A nanobody on the helical face of a TPR protein

The surface covered by this nanobody was a mostly helical face of a TPR repeat-containing protein from Reichenbachiella. It ran from a polar region of serine and glutamate, past exposed aromatic rings, to a stretch rich in leucine. Both the structures and the effects on binding described here came from computer prediction, not from experiment.

Target sequence: MKRVSILLLAIVTQGQVMAQAPSLDQAHGLLSEGYLEEALDMFNDLEKTNNNNPEFFFLRGSCLSELGENENAIVDLNVSISLDNKNADAFYQRGFAYFTIGDSQMALKDFNQAIVISPTYGEAYLNRGTVQYDLGNAEAACQDWQYALDAGLTLAQALIDQLCKD

Starting nanobody: QVQLQESGGGLVQAGGSLRLSCAASGSHLSVGFPGWYRQAPGKQREFVAISILGLKAYAGSVKGRFTISRDNAKNTVYLQMNSLEPEDTAVYYCNVLQGSREYWGQGTQVTVSA

In silico complex, binder last:
Amino acid sequence: MKRVSILLLAIVTQGQVMAQAPSLDQAHGLLSEGYLEEALDMFNDLEKTNNNNPEFFFLRGSCLSELGENENAIVDLNVSISLDNKNADAFYQRGFAYFTIGDSQMALKDFNQAIVISPTYGEAYLNRGTVQYDLGNAEAACQDWQYALDAGLTLAQALIDQLCKD
Amino acid sequence: QVQLQESGGGLVQAGGSLRLSCAASGSHLSVGFPGWYRQAPGKQREFVAISILGLKAYAGSVKGRFTISRDNAKNTVYLQMNSLEPEDTAVYYCNVLQGSREYWGQGTQVTVSA
Repeated sequence: MKRVSILLLAIVTQGQVMAQAPSLDQAHGLLSEGYLEEALDMFNDLEKTNNNNPEFFFLRGSCLSELGENENAIVDLNVSISLDNKNADAFYQRGFAYFTIGDSQMALKDFNQAIVISPTYGEAYLNRGTVQYDLGNAEAACQDWQYALDAGLTLAQALIDQLCKD
Repeated sequence: QVQLQESGGGLVQAGGSLRLSCAASGSHLSVGFPGWYRQAPGKQREFVAISILGLKAYAGSVKGRFTISRDNAKNTVYLQMNSLEPEDTAVYYCNVLQGSREYWGQGTQVTVSA
């Protein structure tokens, strides 16, 4: 994989060009803009200087999840959570990865913890409800979709209307 | 970079059908929530359909007439639109919600004439 995109980003700043050393903020920026393979390459270059940083492992784990590398995402998210067990987003992301590889029990556990940390976490309610529905627990699913709706995820209304009987 | 490209829009008579396609690159659709939205002139963009972890949900105004589907081998999501009405006239956008990020296509125009 070529790293030409990193150099191009360094060149295209605000009219005054100074080459920048790779940084976690730059890797995060690449991830945020959807340059997933470039972000992953930069995260890998940054690991040695970030090996005790829970944010680094959270961000690289999130990047791996978006690339569909769910088992590798779980490895990084395990490290992130071991270093900081109060990041609801890290639990949410690991739960998503677990569900995608077919481990519904671990997915529920992680979504539960994300909700404990952040009781208004709409995406965690949405996905916990969906896992519950897949497991045959329609009443629990509909309750969770209502919580997601109450947390501002208006898309949950369509699930409730379509899959939660009168 | 994650990119979405819609196609299949056009002009159709009321009562007709169209099939929209959204081809994704840079990510697999299976790791996100693909969906369809639309924006009529002078109105806000509105939800049409979404696939959430394999479950499908629709706006009430299109339920029973529109169907979201996907072909994982082609990394493409579709919107089959049947029994079209003039009120369905809009620019249709494909969307993928992945993690905390939304990705959007450029849109395709659908025009339904009386």

Residues are numbered sequentially along each chain, without an antibody numbering scheme. Every variant was built on the working design, the best so far, and compared with it.

Arg101His replaced a CDR3 arginine that formed a salt bridge with target Glu66, hydrogen-bonded to the backbone of Leu31 and lay against Ser32. For binding, the edit was predicted to be neutral, and it was not kept. Histidine found no lasting partner, while binder Ile52 gained contact with target Thr130. The arginine's polar bonds may have been worth little in competition with water.

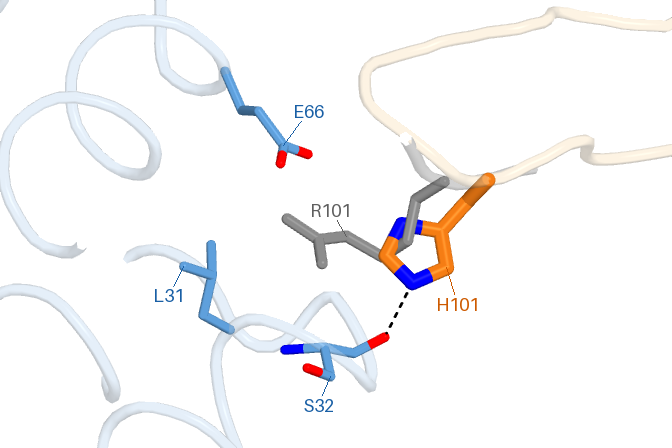
Arg101His beside target Leu31, Ser32 and Glu66, with the old side chain in gray, the new one in orange and target residues in blue. Each close-up shows one of several predicted models, with close polar atoms joined by dashes; the text goes by what most predictions agree on, which may be fewer bonds.

Lys56Asn changed a CDR2 lysine that only grazed target Gln162. When it was modeled, the complex was essentially unaffected, and lysine stayed. Asparagine made no persistent contact, so there was probably little to gain or lose.

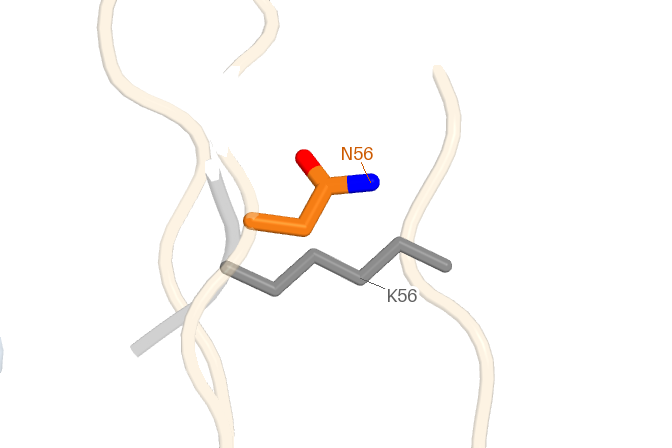
Lys56Asn, with no target residue near enough to be drawn.

Leu53Asp altered a CDR2 leucine nestled against target Phe96, Phe99, Asn127 and Thr130. It lowered predicted affinity and was dropped. The variant could not be placed reliably on the target. Burying a carboxylate beside phenylalanine rings costs it its hydration, a likely reason for the loss.

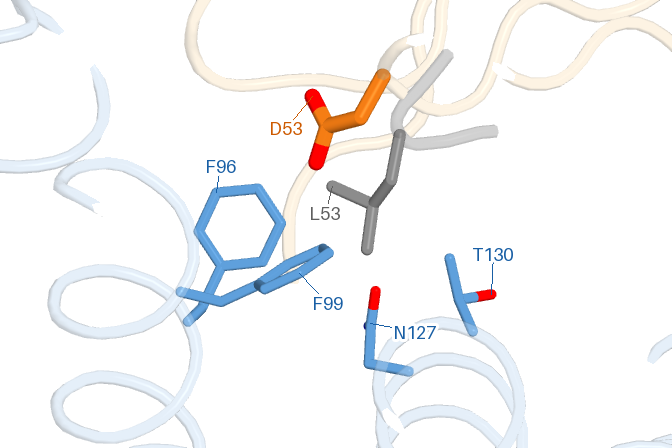
Leu53Asp among target Phe96, Phe99, Asn127 and Thr130.

Ile52Ser changed the adjacent residue, which rested on target Leu126 and Leu159. The edit was computed to be detrimental, and isoleucine was retained. The binding geometry became uncertain, plausibly because small, polar serine could not cover the leucines.

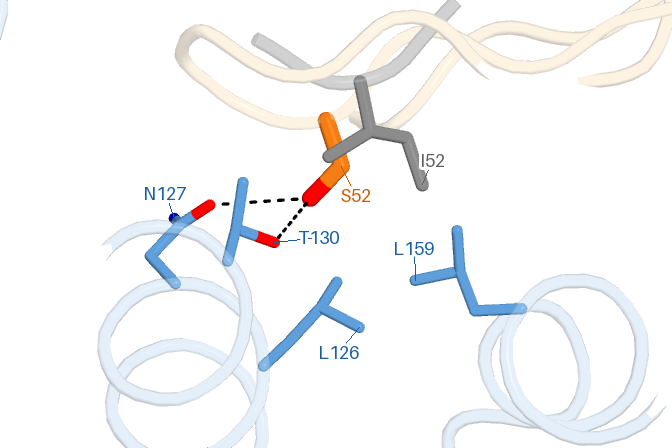
Ile52Ser with target Leu126, Asn127, Thr130 and Leu159.

Val31His replaced a CDR1 valine that leaned on target Glu66. The modeled complex was stabilized, and this variant became the working design. Histidine hydrogen-bonded to the side chain and backbone of target Ser65 and lay against Ser65, Glu66 and Phe96. A ring that offers both polar nitrogens and a flat face seemed well suited to this border between polar and aromatic surface.

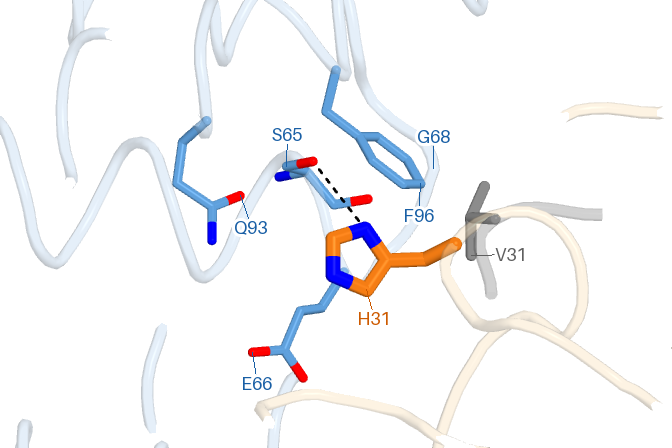
Val31His with target Ser65, Glu66, Gly68, Gln93 and Phe96.

Tyr58Gln edited a CDR2 tyrosine that, in the working design, brushed target Gln162. Predicted affinity fell, and the edit was set aside. The new residue's backbone hydrogen-bonded to Gln162 and binder Gln98 met target Glu66, but binder Leu55 lost contact with target Leu163. The tyrosine ring may have helped to hold CDR2 in position.

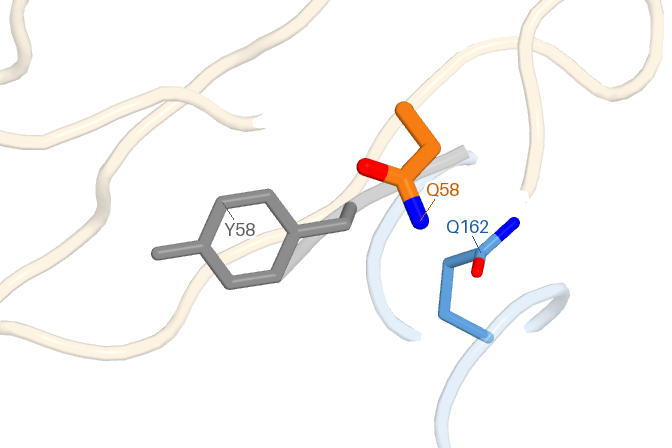
Tyr58Gln beside target Gln162.

Leu53Tyr + Leu55Ile + Ser100Thr involved the leucine at target Phe96 and Phe99, a second leucine against target Thr130, Tyr133, Trp145 and Leu163, and a CDR3 serine at the margin of target Glu123. The combination was predicted to be strongly detrimental and was discarded. No dependable arrangement of the complex emerged. A larger ring or altered branching may have spoiled the fit of CDR2, though no single edit could be blamed.

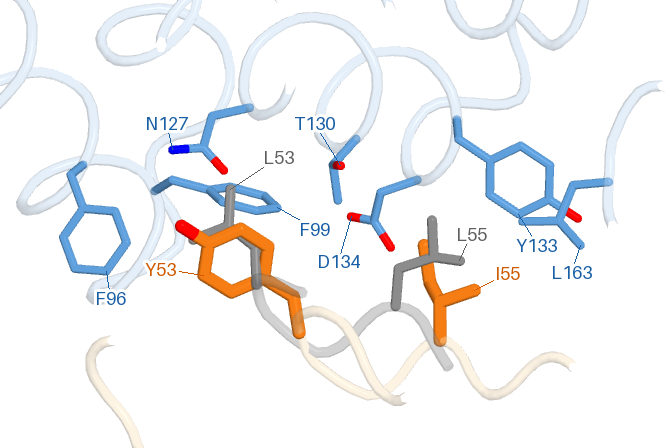
Leu53Tyr and Leu55Ile with target Phe96, Phe99, Asn127, Thr130, Tyr133, Asp134 and Leu163.

Leu53Trp + Leu55Phe + Tyr58His changed the same two leucines on the target's aromatic patch, together with the tyrosine near target Gln162. In the model the complex was greatly destabilized, and the working design stood. The nanobody's position was left undefined. Crowding by the bulkier rings was one possible cause, and the loss of binder Tyr58 another.

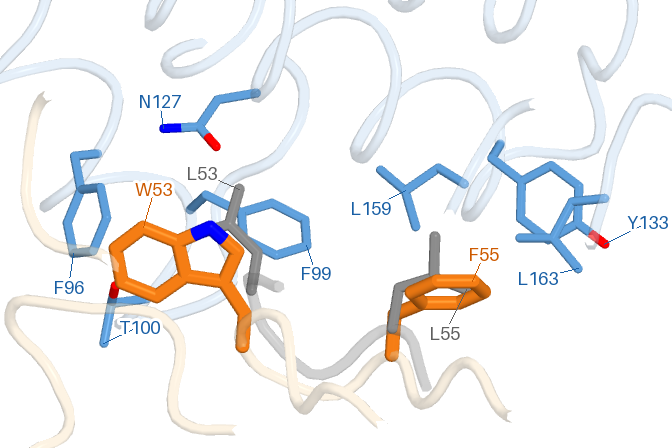
Leu53Trp and Leu55Phe overlaid on target Phe96, Phe99, Thr100, Asn127, Tyr133, Leu159 and Leu163.

Leu97Met replaced a CDR3 leucine lying on target Leu155. It left predicted affinity about the same and was not adopted. Methionine preserved the contact, suggesting that either nonpolar chain could serve.

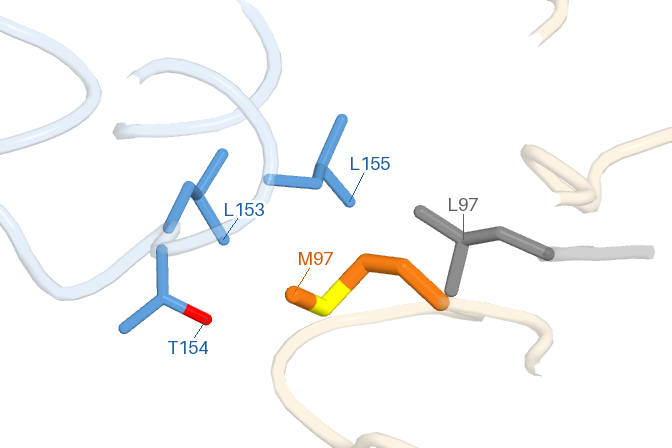
Leu97Met with target Leu153, Thr154 and Leu155.

Gly99Asp put a side chain on a CDR3 glycine that had no regular contact with the target. For binding, it was predicted to be highly beneficial, and it joined the working design. The aspartate itself only skirted target Glu123, a like charge, which did not explain the gain. Elsewhere, binder His28 met target Leu36, binder Ser30 hydrogen-bonded to the backbone of target Glu66, and binder Phe33 settled against target Asn127. Replacing a flexible glycine may have restrained CDR3 and let the nanobody sit better.

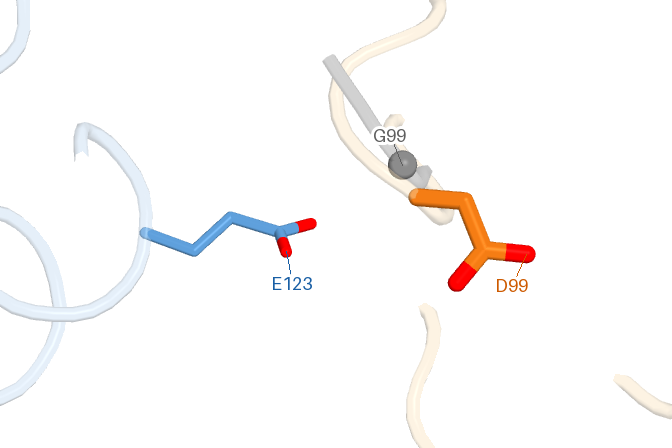
Gly99Asp near target Glu123, with the earlier binder superposed on the variant.

Ala59Tyr enlarged a CDR2 alanine at the fringe of target Gln162. The modeled complex was little affected, so alanine remained. Tyrosine made the same marginal contact, its ring apparently finding nothing more to cover.

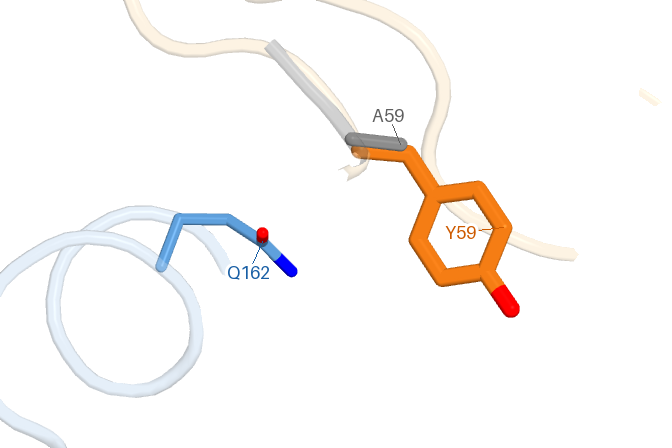
Ala59Tyr beside target Gln162.

His28Lys + Ser30Asn + Phe33Trp reworked CDR1, where the histidine touched target Leu36, the serine hydrogen-bonded to the backbone and side chain of target Glu66, and the phenylalanine lay on target Phe96, Leu126 and Asn127. The set lowered computed affinity and was not carried forward. Lysine only glanced off target Gly34 and Leu36. Asparagine kept the backbone bond and lay against Glu66 but lost the bond to its side chain, and tryptophan no longer met Asn127. These small losses may together have outweighed a new contact between binder Ile52 and target Leu155.

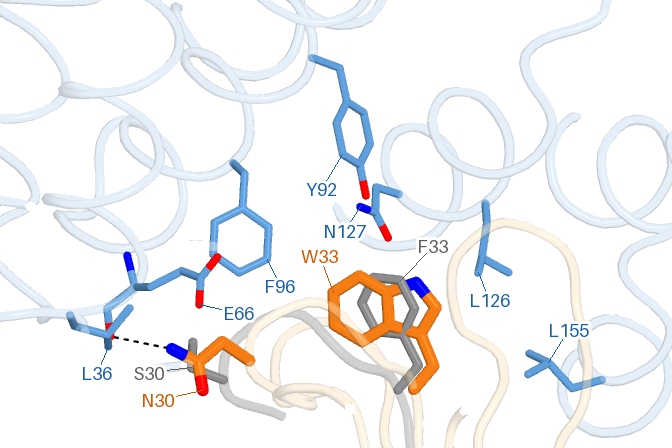
Ser30Asn and Phe33Trp with target Leu36, Glu66, Tyr92, Phe96, Leu126, Asn127 and Leu155.

Tyr58Asn returned to the tyrosine bordering target Gln162. The edit was predicted to be detrimental, and tyrosine stayed. Asparagine touched Gln162 just as lightly, so the contacts offered no explanation. As with glutamine, removing the ring may have cost the loop some support.

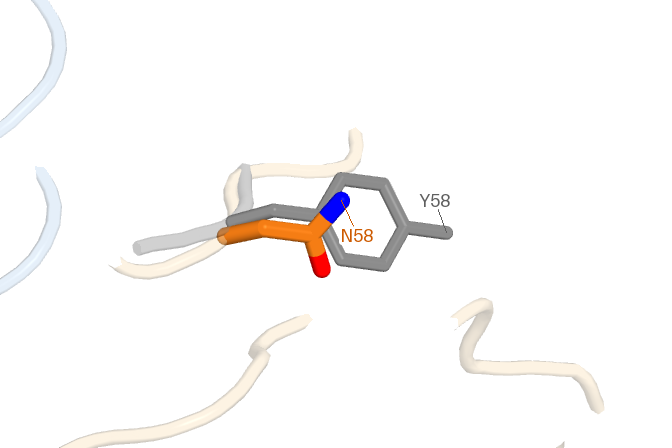
Tyr58Asn, with no target residue within drawing range.

Gly26His + His31Tyr + Ile52Tyr changed a CDR1 glycine close to target Ser32 and Glu33, the histidine now hydrogen-bonded to target Ser65 and Gln93, and the isoleucine on target Leu126, Thr130 and Leu159. When modeled, the complex was severely destabilized, and the edits were abandoned. No trustworthy placement was found. Each edit added bulk, which could have obstructed the fit, but their separate effects were unknown.

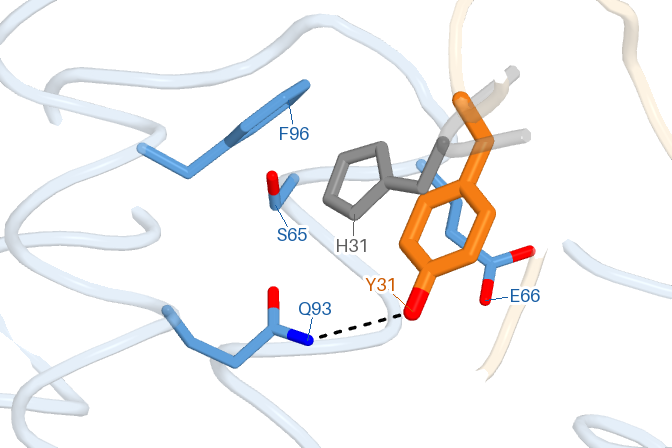
His31Tyr with target Ser65, Glu66, Gln93 and Phe96.

Ser30Val removed the hydroxyl from the serine that hydrogen-bonded to target Glu66. Predicted affinity was roughly unchanged, and serine was kept. Valine lay against Glu66 without hydrogen bonds, so close packing apparently could stand in for them.

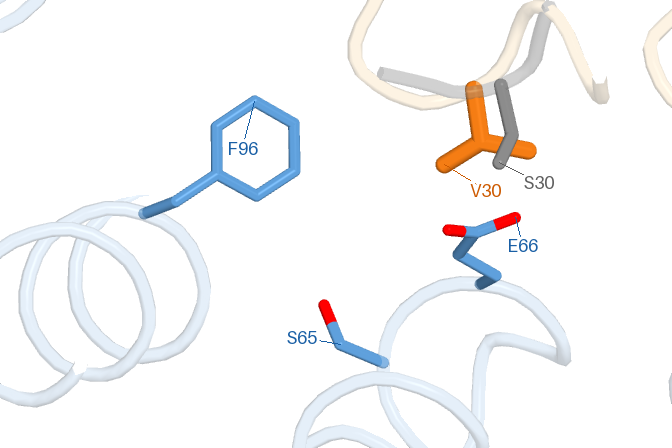
Ser30Val with target Ser65, Glu66 and Phe96.

His31Ser shortened the residue that bonded to target Ser65 and Gln93 and pressed on Glu66 and Phe96. In the prediction this was detrimental to binding, and histidine was retained. Serine made only faint contact with Glu66 and Phe96. Polarity alone seemed insufficient without the reach and surface of the ring.

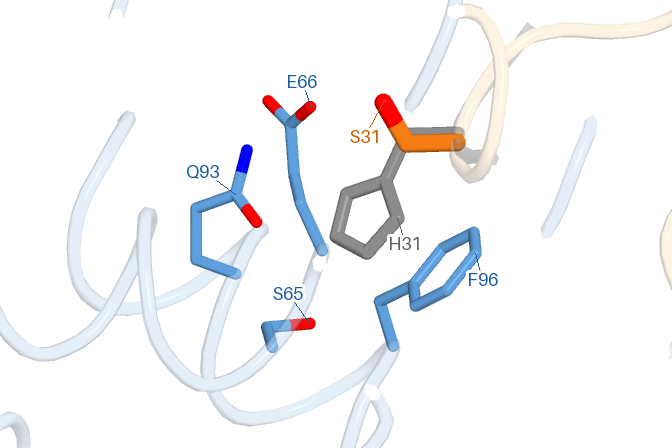
His31Ser with target Ser65, Glu66, Gln93 and Phe96.

Gly54Arg + Ala57Val + Gln98Lys altered a CDR2 glycine with no settled contact, an alanine against target Leu163, and a CDR3 glutamine at the edge of target Glu123. The modeled complex was stabilized, and all three edits entered the working design. Arginine lay on target Phe99, valine spanned target Leu159, Gln162 and Leu163, and lysine formed a salt bridge with target Glu66, against which binder Ser30 now also rested. Fuller nonpolar coverage and charge pairing were both plausible contributors, but the credit could not be divided.

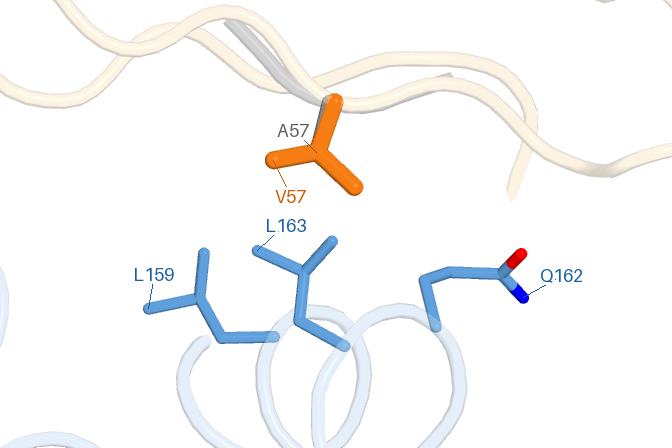
Ala57Val with target Leu159, Gln162 and Leu163.

Val57Ile + Ala59Gly + Glu102Tyr changed that new valine, the alanine near target Gln162, and a CDR3 glutamate hydrogen-bonded to target Thr154. Expected affinity stayed about level, and the set was not taken up. Isoleucine traded target Gln162 for Ala158, and glycine lost touch with the target. Tyrosine bonded to target Thr154 and the backbone of Thr154 and Leu155, and lay on Leu153 and Leu155. Binder Phe33, however, parted from target Phe96, so gains and losses may have cancelled.

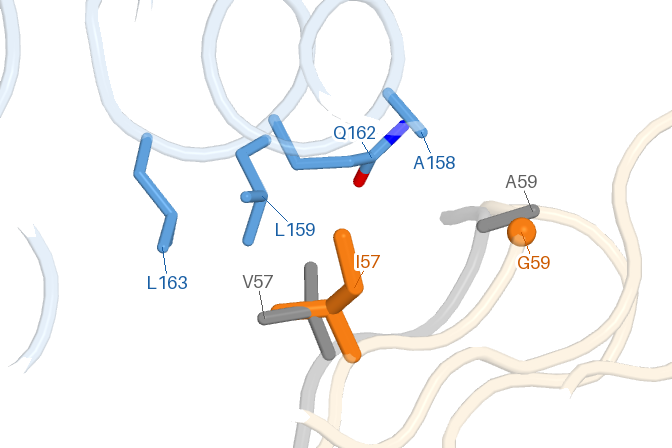
Val57Ile and Ala59Gly with target Ala158, Leu159, Gln162 and Leu163.

The best design overall carried Val31His + Gly54Arg + Ala57Val + Gln98Lys + Gly99Asp. It was predicted to bind far better than the starting nanobody, with a confidently modeled interface.

Final nanobody: QVQLQESGGGLVQAGGSLRLSCAASGSHLSHGFPGWYRQAPGKQREFVAISILRLKVYAGSVKGRFTISRDNAKNTVYLQMNSLEPEDTAVYYCNVLKDSREYWGQGTQVTVSA

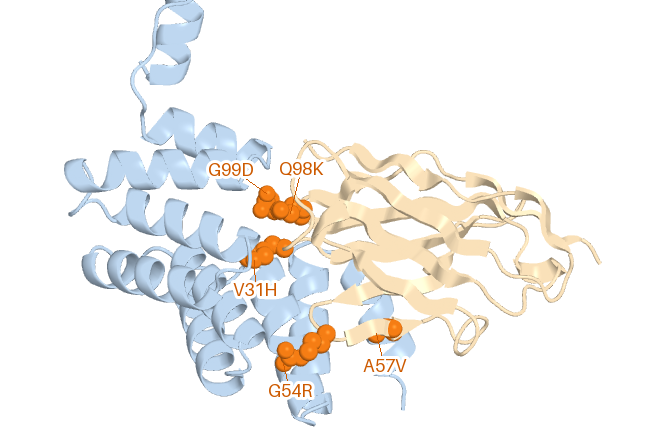
The whole final complex, with the target in pale blue, the binder in pale orange and side chains that differ from the start as orange spheres.

On this target, the predictions favored a nonpolar center built from medium-sized side chains. Binder Ile52 covered target Leu126 and Leu159, Leu53 met Phe96 and Phe99, and Leu55 met Tyr133 and Trp145, with binder Phe33 alongside on target Phe96. At the polar end they favored histidine at binder position 31, reaching target Ser65 and Gln93. They also favored aspartate over glycine at 99 and tyrosine over an amide at 58, both probably for indirect reasons. Arg54, Val57 and Lys98 in the binder were supported only as a group.

Binder positions 30, 56, 59, 97 and 101 each tolerated the single substitution tried. The changes to avoid, by these predictions, were a charge at 53, a small polar residue at 31 or 52, and combinations that put larger aromatic rings at 33, 52, 53 or 55.